# Fitting a nanobody to SH3 domain-binding glutamic acid-rich-like protein 3

How can a binder grip a surface where small nonpolar patches lie among charged side chains? It must cover those patches without stripping water from charges that it cannot pair. This site on SH3 domain-binding glutamic acid-rich-like protein 3 poses that problem across a helix and neighboring loops.

Target sequence: MSGLRVYSTSVTGSREIKSQQSEVTRILDGKRIQYQLVDISQDNALRDEMRALAGNPKATPPQIVNGDQYCGDYELFVEAVEQNTLQEFLKLA

Starting nanobody: QLQLVESGGGLVQAGGSMRLSCAASRNVSGYLVGWHRQAPGKQRELVAKILGSFTLQADSVKGRFTISRDNTKNTVYLQMNSLKVEDTAVYYCAAFESPRNDAYWGQGTQVTVSS

Backbone model:
Amino acid sequence: MSGLRVYSTSVTGSREIKSQQSEVTRILDGKRIQYQLVDISQDNALRDEMRALAGNPKATPPQIVNGDQYCGDYELFVEAVEQNTLQEFLKLA
Amino acid sequence: QLQLVESGGGLVQAGGSMRLSCAASRNVSGYLVGWHRQAPGKQRELVAKILGSFTLQADSVKGRFTISRDNTKNTVYLQMNSLKVEDTAVYYCAAFESPRNDAYWGQGTQVTVSS
């Protein structure tokens, strides 16, 4: 079935984007949560997909989705980690 | 202000087809544009949305409805095939530029599917 994806970019001049997407993947890896990393720098269609799923035509990575459902951005992800609601945030339950 | 005007609704027999149009007062190529519907007594629901080359349809209409656009006419379309009585609703076009801005909404067009 469709599963968890993290939209990222391998081509960015933003230290903030680099740091945020690295923190997301580090936390998911550390918790052994499987996900697909989607690199939007490879195709504008992937950027459009990320932005449409996020409901924000100006969205930037990282963005987290599960199937066709939007989970959230970096700030909501960190909030979910801090409040121990990550499973609910990722729509894994 | 961005203005959206829906057209193309009306009465159609079950199994039939209909195309809705959403004419925008200016270019919406940078907007997330969607069709929503509200049946009597129900909450408004997303039917389909488009941004750039990406489109998404709700599960209830997947395979039957197609969203598309013509940027030269500032118009977004909803092609509805294999219509069912449960598709009866007021259909609204919405355009969204940013999560911090309200969406722009049209006034709606009624679609009635008779058995």

All structures and outcomes here are a model's predictions, plausible but never checked by measurement. Numbering runs sequentially along each chain rather than following an antibody scheme, and residues belong to the binder unless assigned to the target.

The target's helix presents Ala45, Asp48, Glu49, Arg51, Ala52 and Leu53, and its loops present Gly55, Asn56, Pro57, Lys58 and Asp68. The nanobody meets them mainly through its binding loops, CDR1, CDR2 and CDR3. Each mutant is made from, and compared with, the best design so far, called the incumbent.

## 1. Positions 54 and 96

Phe54 in CDR2 rests against target Asp48, Glu49, Ala52 and Leu53, and Phe96 in CDR3 against target Gly55. What happens with lysine in place of Phe54 and asparagine in place of Phe96?

Result: The pair is predicted to weaken binding greatly, and no reliable arrangement of the complex emerges. Trading both rings for polar groups probably removes useful nonpolar surface.

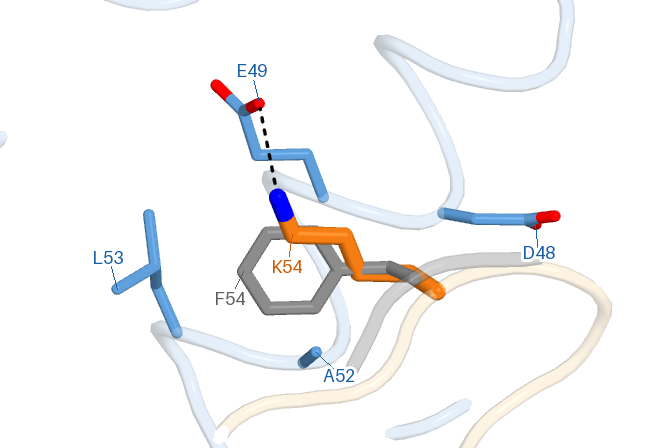
Lysine (orange) in place of Phe54 (gray), with target Asp48, Glu49, Ala52 and Leu53 (blue). In every panel, a dashed line is a polar contact in that particular model; the text follows the consensus of the predictions, so the two can differ.

## 2. Positions 30 and 98

Gly30 in CDR1 and Ser98 in CDR3 only graze target Pro57. How does the design fare with alanine in place of Gly30 and tyrosine in place of Ser98?

Result: This mutant is far inferior by the score and cannot be placed with confidence. Both residues grow, but no contacts are available to explain the loss.

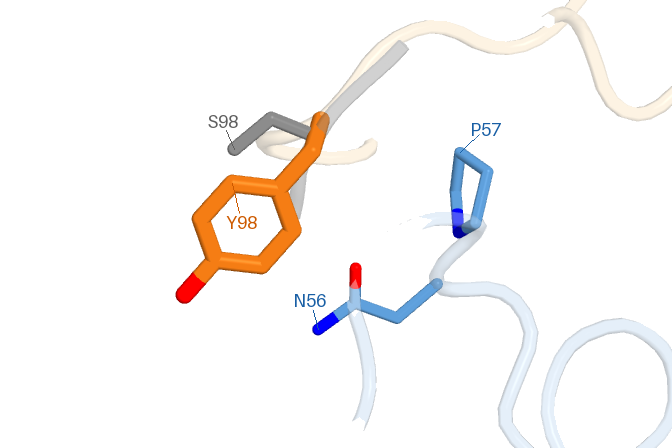
Tyrosine in place of Ser98, with target Asn56 and Pro57.

## 3. Positions 49 and 99

Lys49 in CDR2 hydrogen-bonds to the backbone of target Ala52, while Pro99 in CDR3 leans on target Asn56. What follows from tyrosine in place of Lys49 and asparagine in place of Pro99?

Result: The mutations are predicted to destabilize the complex severely, leaving its geometry uncertain. Tyrosine may be unable to reproduce lysine's bond, or losing proline may loosen CDR3.

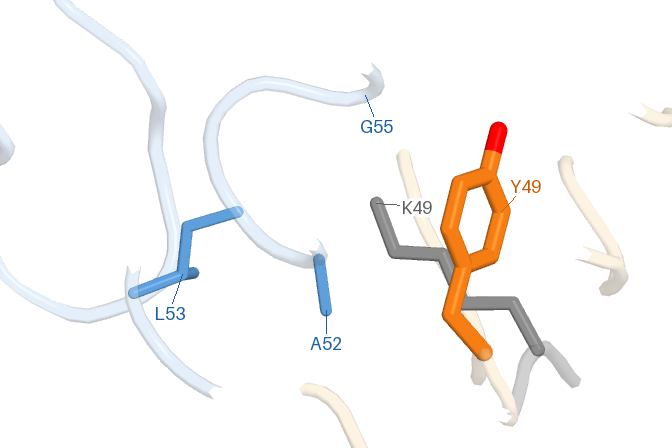
Tyrosine in place of Lys49, with target Ala52, Leu53 and Gly55.

## 4. Positions 56 and 96

Leu56 in CDR2 contacts target Asp68, and Phe96 covers target Gly55. What about arginine in place of Leu56 and tryptophan in place of Phe96?

Result: Binding is predicted to weaken sharply, with no dependable structure. Arginine could in principle pair with the aspartate, but its length, or tryptophan's bulk, may be hard to accommodate.

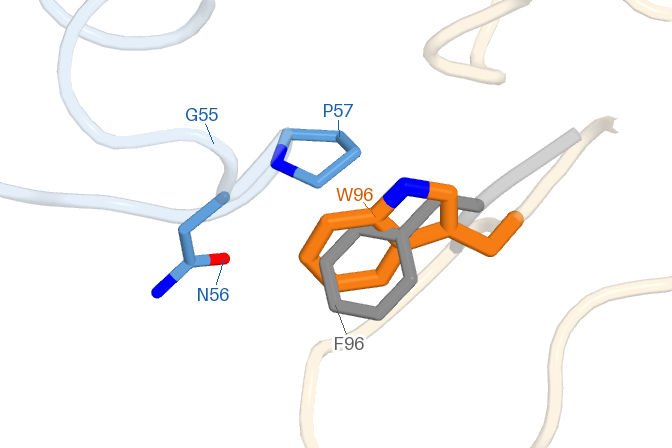
Tryptophan in place of Phe96, with target Gly55, Asn56 and Pro57.

## 5. Positions 30 and 96

Gly30 skims target Pro57, and Phe96 lies on target Gly55. What comes of aspartate in place of Gly30 and threonine in place of Phe96?

Result: The pair is predicted to strengthen binding, and this mutant becomes the incumbent. Both new residues merely brush target Pro57, so the contacts do not explain the gain.

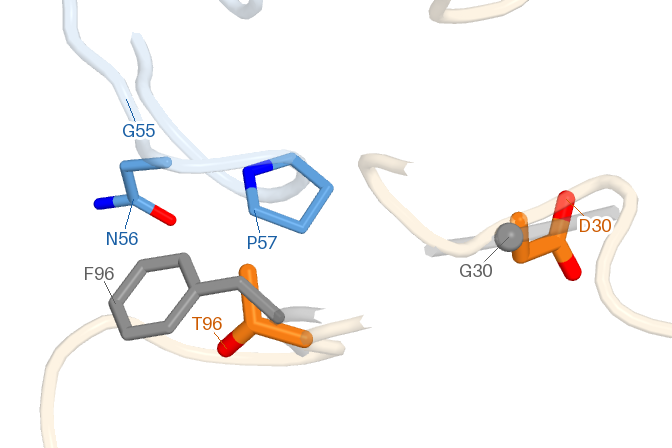
Threonine in place of Phe96 and aspartate in place of Gly30, with target Gly55, Asn56 and Pro57.

## 6. Positions 32 and 99

Leu32 in CDR1 touches target Ala52 and Gly55, and Pro99 meets target Asn56. How does the complex respond to isoleucine in place of Leu32 and valine in place of Pro99?

Result: These mutations are predicted to stabilize it, and both carry forward. Ile32 keeps leucine's contacts and adds target Asn56 and Pro57, while Val99 stays on target Asn56. Elsewhere, Leu51 leaves target Pro57, Ser53 loses its backbone hydrogen bond to target Asp48, and Asp59 nears the similarly charged target Asp68. Broader coverage of the target's loop may outweigh those costs.

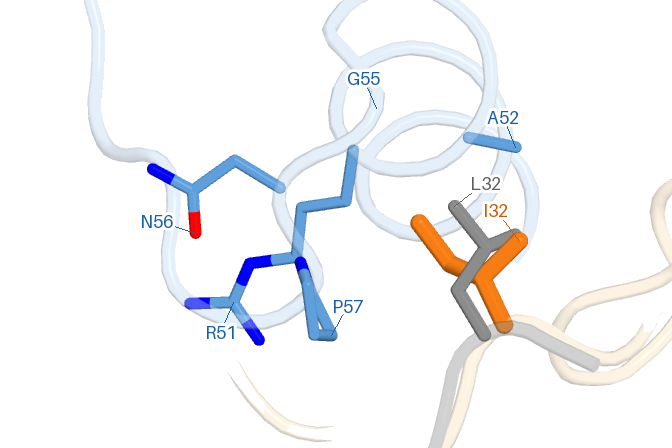
Isoleucine in place of Leu32, with target Ala52, Gly55, Asn56 and Pro57.

## 7. Positions 53 and 54

Ser53 in CDR2 lightly touches target Ala45 and Asp48, while Phe54 lies along the target's helix. What is the effect of phenylalanine in place of Ser53 and tyrosine in place of Phe54?

Result: By the score, the mutant is far inferior. Phe53 meets target Ala45 and restores the backbone bond, and Tyr54 keeps the old ring's contacts. Leu51 regains target Pro57, while Ile32 loses target Ala52. The contacts give no clear cause, though burying tyrosine's hydroxyl could be costly.

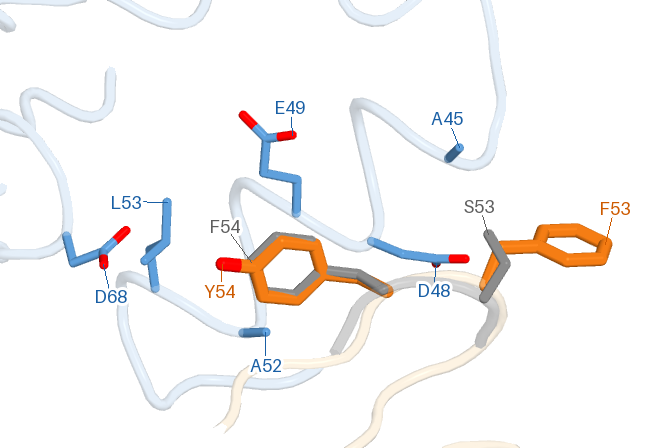
Tyrosine in place of Phe54 and phenylalanine in place of Ser53, with target Ala45, Asp48, Glu49, Ala52 and Leu53.

## 8. Positions 52 and 53

Gly52 in CDR2 just reaches target Asp48, and Ser53 grazes target Ala45 and Asp48. What happens with arginine in place of Gly52 and tyrosine in place of Ser53?

Result: The complex is predicted to be strongly destabilized, with no credible placement. Despite the nearby acid, arginine may fit poorly where the loop needs glycine's flexibility, and tyrosine may add crowding.

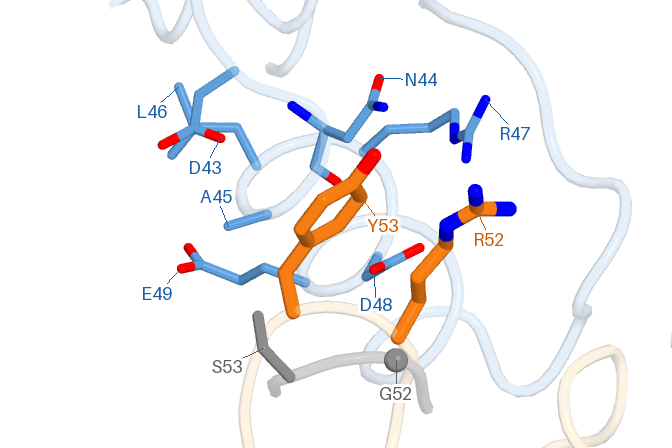
Tyrosine in place of Ser53 and arginine in place of Gly52, overlaid on the earlier design's pose, with target Asp43 through Glu49.

## 9. Positions 53 and 97

Ser53 borders target Ala45 and Asp48, and Glu97 in CDR3 skims target Pro57 and Lys58. What about valine in place of Ser53 and alanine in place of Glu97?

Result: Together they are predicted to weaken binding greatly. Val53 rests on target Ala45 and bonds through its backbone to target Asp48, while Ala97 keeps the same faint contacts. Removing glutamate may sacrifice a longer-range attraction to target Lys58.

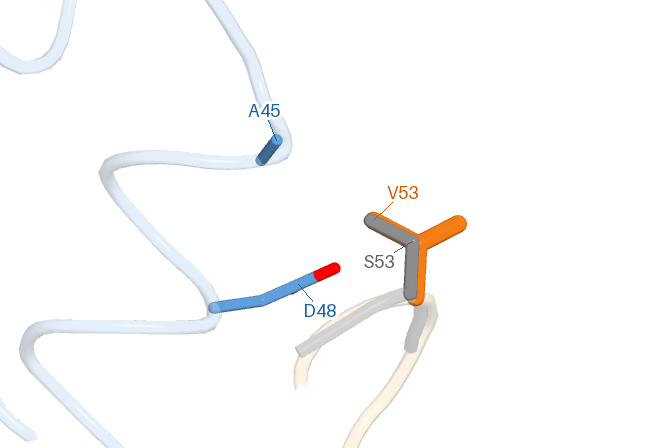
Valine in place of Ser53, with target Ala45 and Asp48.

## 10. Positions 51 and 97

Leu51 in CDR2 sits against target Asp48, Arg51 and Ala52, and Glu97 borders target Pro57 and Lys58. What follows from isoleucine in place of Leu51 and aspartate in place of Glu97?

Result: The mutant is far inferior by the score, and its docking is unresolved. Charge and polarity are preserved, so branching at 51 or reach at 97 probably matters.

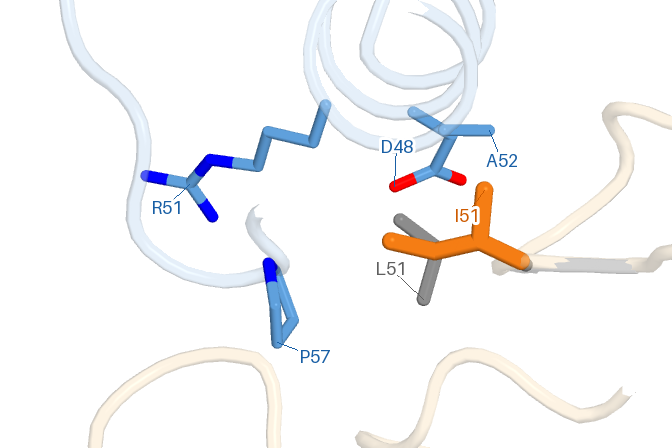
Isoleucine in place of Leu51, overlaid on the earlier design's pose, with target Asp48, Arg51, Ala52 and Pro57.

## 11. Positions 53 and 96

Ser53 grazes target Ala45 and Asp48, as Thr96 does target Gly55 and Pro57. How does the design fare with methionine in place of Ser53 and valine in place of Thr96?

Result: Binding is predicted to weaken. Val96 remains peripheral, while Met53 gains packing against target Ala45 and the backbone bond to target Asp48. Those gains again accompany a loss, suggesting that they are worth little.

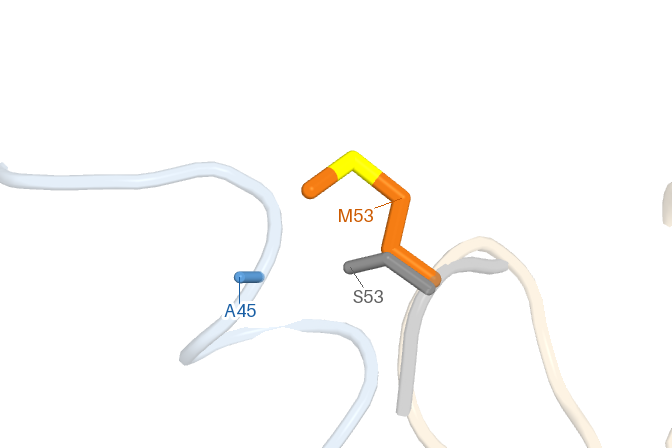
Methionine in place of Ser53, with target Ala45.

## 12. Positions 52 and 53

Gly52 and Ser53 both brush target Asp48, and the serine also borders target Ala45. What comes of asparagine in place of Gly52 and tyrosine in place of Ser53?

Result: The pair is predicted to destabilize the complex greatly. Asn52 contacts and hydrogen-bonds to target Asp48, which Tyr53 hardly reaches, but Phe54 loses target Leu53. The new bond may come at the price of displacing CDR2.

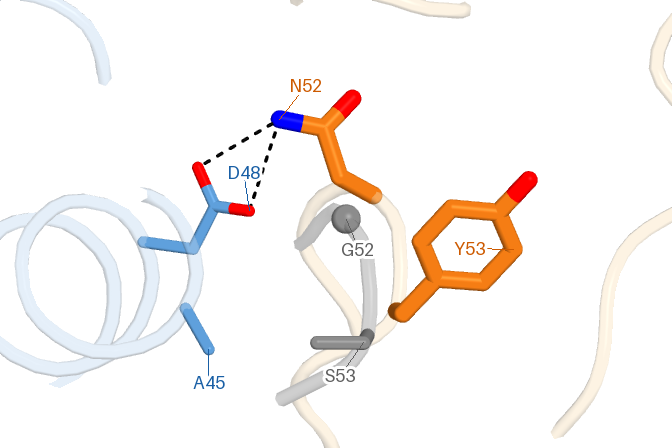
Asparagine in place of Gly52 and tyrosine in place of Ser53, with target Ala45 and Asp48.

## 13. Positions 49 and 54

Lys49 bonds to the backbone of target Ala52, and Phe54 covers the surrounding helix. What is the effect of threonine in place of Lys49 and threonine in place of Phe54?

Result: Predicted binding weakens drastically, and no trustworthy complex forms in the model. Threonine is probably too short for either role, although the two effects cannot be separated.

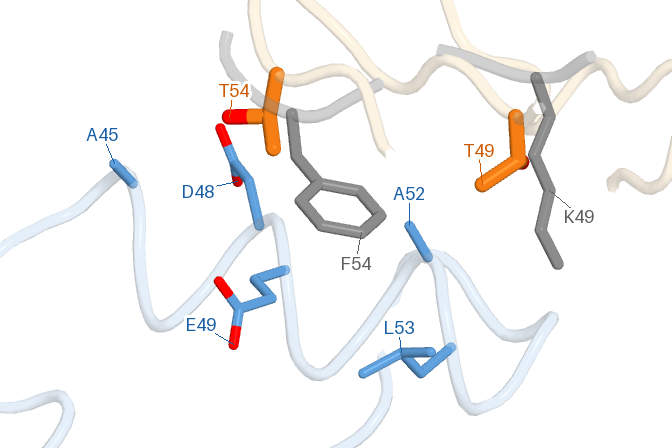
Threonine in place of both Phe54 and Lys49, with target Asp48, Glu49, Ala52 and Leu53.

## 14. Positions 96 and 98

Thr96 makes glancing contact with target Gly55 and Pro57, and Ser98 with target Pro57 and Lys58. What happens with phenylalanine in place of Thr96 and glutamate in place of Ser98?

Result: This combination is far inferior by the score. Both residues only skim target Pro57, and no salt bridge forms with target Lys58. The larger side chains seem to add bulk without useful contact.

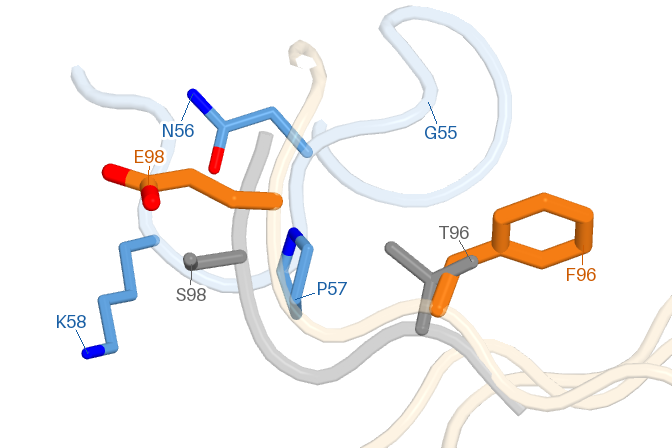
Glutamate in place of Ser98 and phenylalanine in place of Thr96, with target Gly55 through Lys58.

## 15. Positions 96 and 98

Thr96 and Ser98 still sit loosely beside the loop around target Pro57. What happens with leucine in place of Thr96 and aspartate in place of Ser98?

Result: The pair is predicted to strengthen binding, giving a new incumbent. Leu96 settles against target Pro57, and Asp98 contacts target Lys58 and forms a salt bridge with it. Nonpolar packing and charge pairing plausibly outweigh two drawbacks: Arg100 now lies near the positive target Lys58, and Ile32 loses target Ala52.

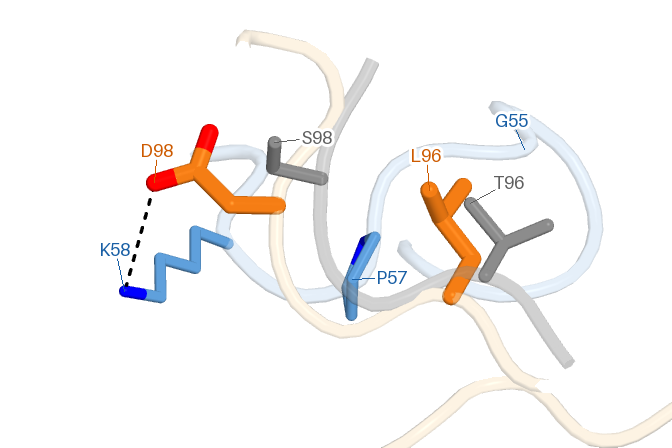
Aspartate in place of Ser98 and leucine in place of Thr96, with target Gly55, Pro57 and Lys58.

## 16. Positions 52 and 54

Gly52 borders target Asp48, and Phe54 now covers target Glu49, Ala52 and Leu53. What about asparagine in place of Gly52 and histidine in place of Phe54?

Result: A large destabilization of the complex is predicted. Asn52 hydrogen-bonds to target Asp48, and His54 gains that residue but loses target Leu53. Leu51 leaves target Ala52, while Leu56 shifts from target Asp68 to target Ala52 and Leu53. The more polar CDR2 appears to sit less well on the helix.

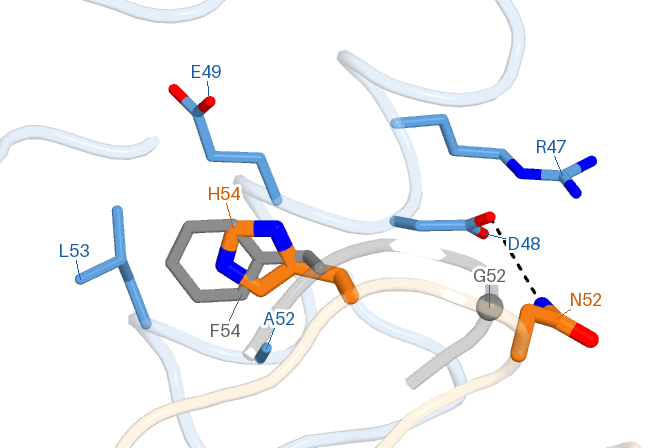
Histidine in place of Phe54 and asparagine in place of Gly52, with target Asp48, Glu49, Ala52 and Leu53.

## 17. Positions 32 and 97

Ile32 lies against target Gly55, Asn56 and Pro57, and Glu97 grazes target Pro57 and Lys58. What follows from tryptophan in place of Ile32 and leucine in place of Glu97?

Result: The mutations are predicted to weaken binding severely, and the binder's position becomes uncertain. Tryptophan may overfill the space beside the target's loop, or glutamate's charge may be missed.

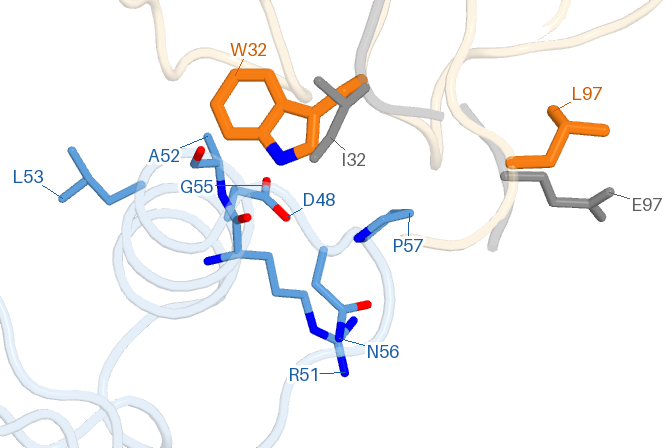
Tryptophan in place of Ile32 and leucine in place of Glu97, overlaid on the earlier design's pose, with target Ala52 and Gly55 through Lys58.

## What this target wants

The best design is mutant 15, far superior to the start by the score and confidently modelled at its interface. It carries Asp30, Ile32, Leu96, Asp98 and Val99.

Final sequence: QLQLVESGGGLVQAGGSMRLSCAASRNVSDYIVGWHRQAPGKQRELVAKILGSFTLQADSVKGRFTISRDNTKNTVYLQMNSLKVEDTAVYYCAALEDVRNDAYWGQGTQVTVSS

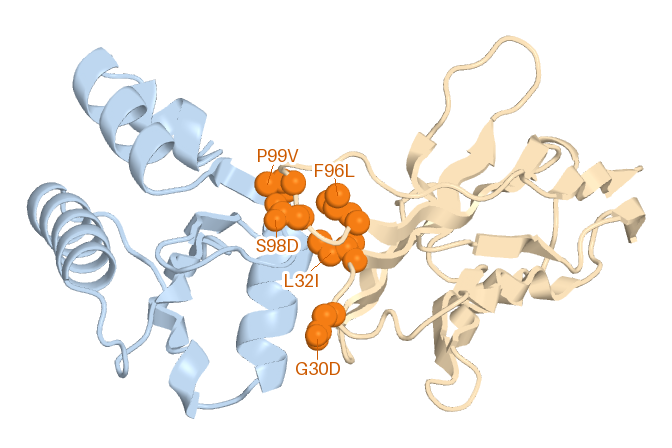
The final complex, with the target pale blue, the binder pale orange and side chains that differ from the start as orange spheres.

Because mutations came in pairs, preferences at single positions remain inferences. Against the target's helix, the predictions favor keeping CDR2 intact: lysine at 49 to bond with the backbone of target Ala52, leucine at 51 against target Asp48, Arg51 and Ala52, and phenylalanine at 54 over target Glu49, Ala52 and Leu53. Target Asp68 is met by Leu56 and by a salt bridge from framework Lys62.

Along the target's loop from Gly55 to Lys58, they favor medium-sized aliphatic side chains, namely Ile32, Leu96 and Val99, with a short acid at 98 to pair with target Lys58. Asp30 is retained without an evident role.

The predictions disfavor designs that enlarge Gly52 or Ser53, make position 54 more polar, replace Lys49 or Glu97, or put aromatic bulk at 32, 96 or 98. An extra hydrogen bond to target Asp48 is a poor guide, since every mutant that gains one is inferior by the score.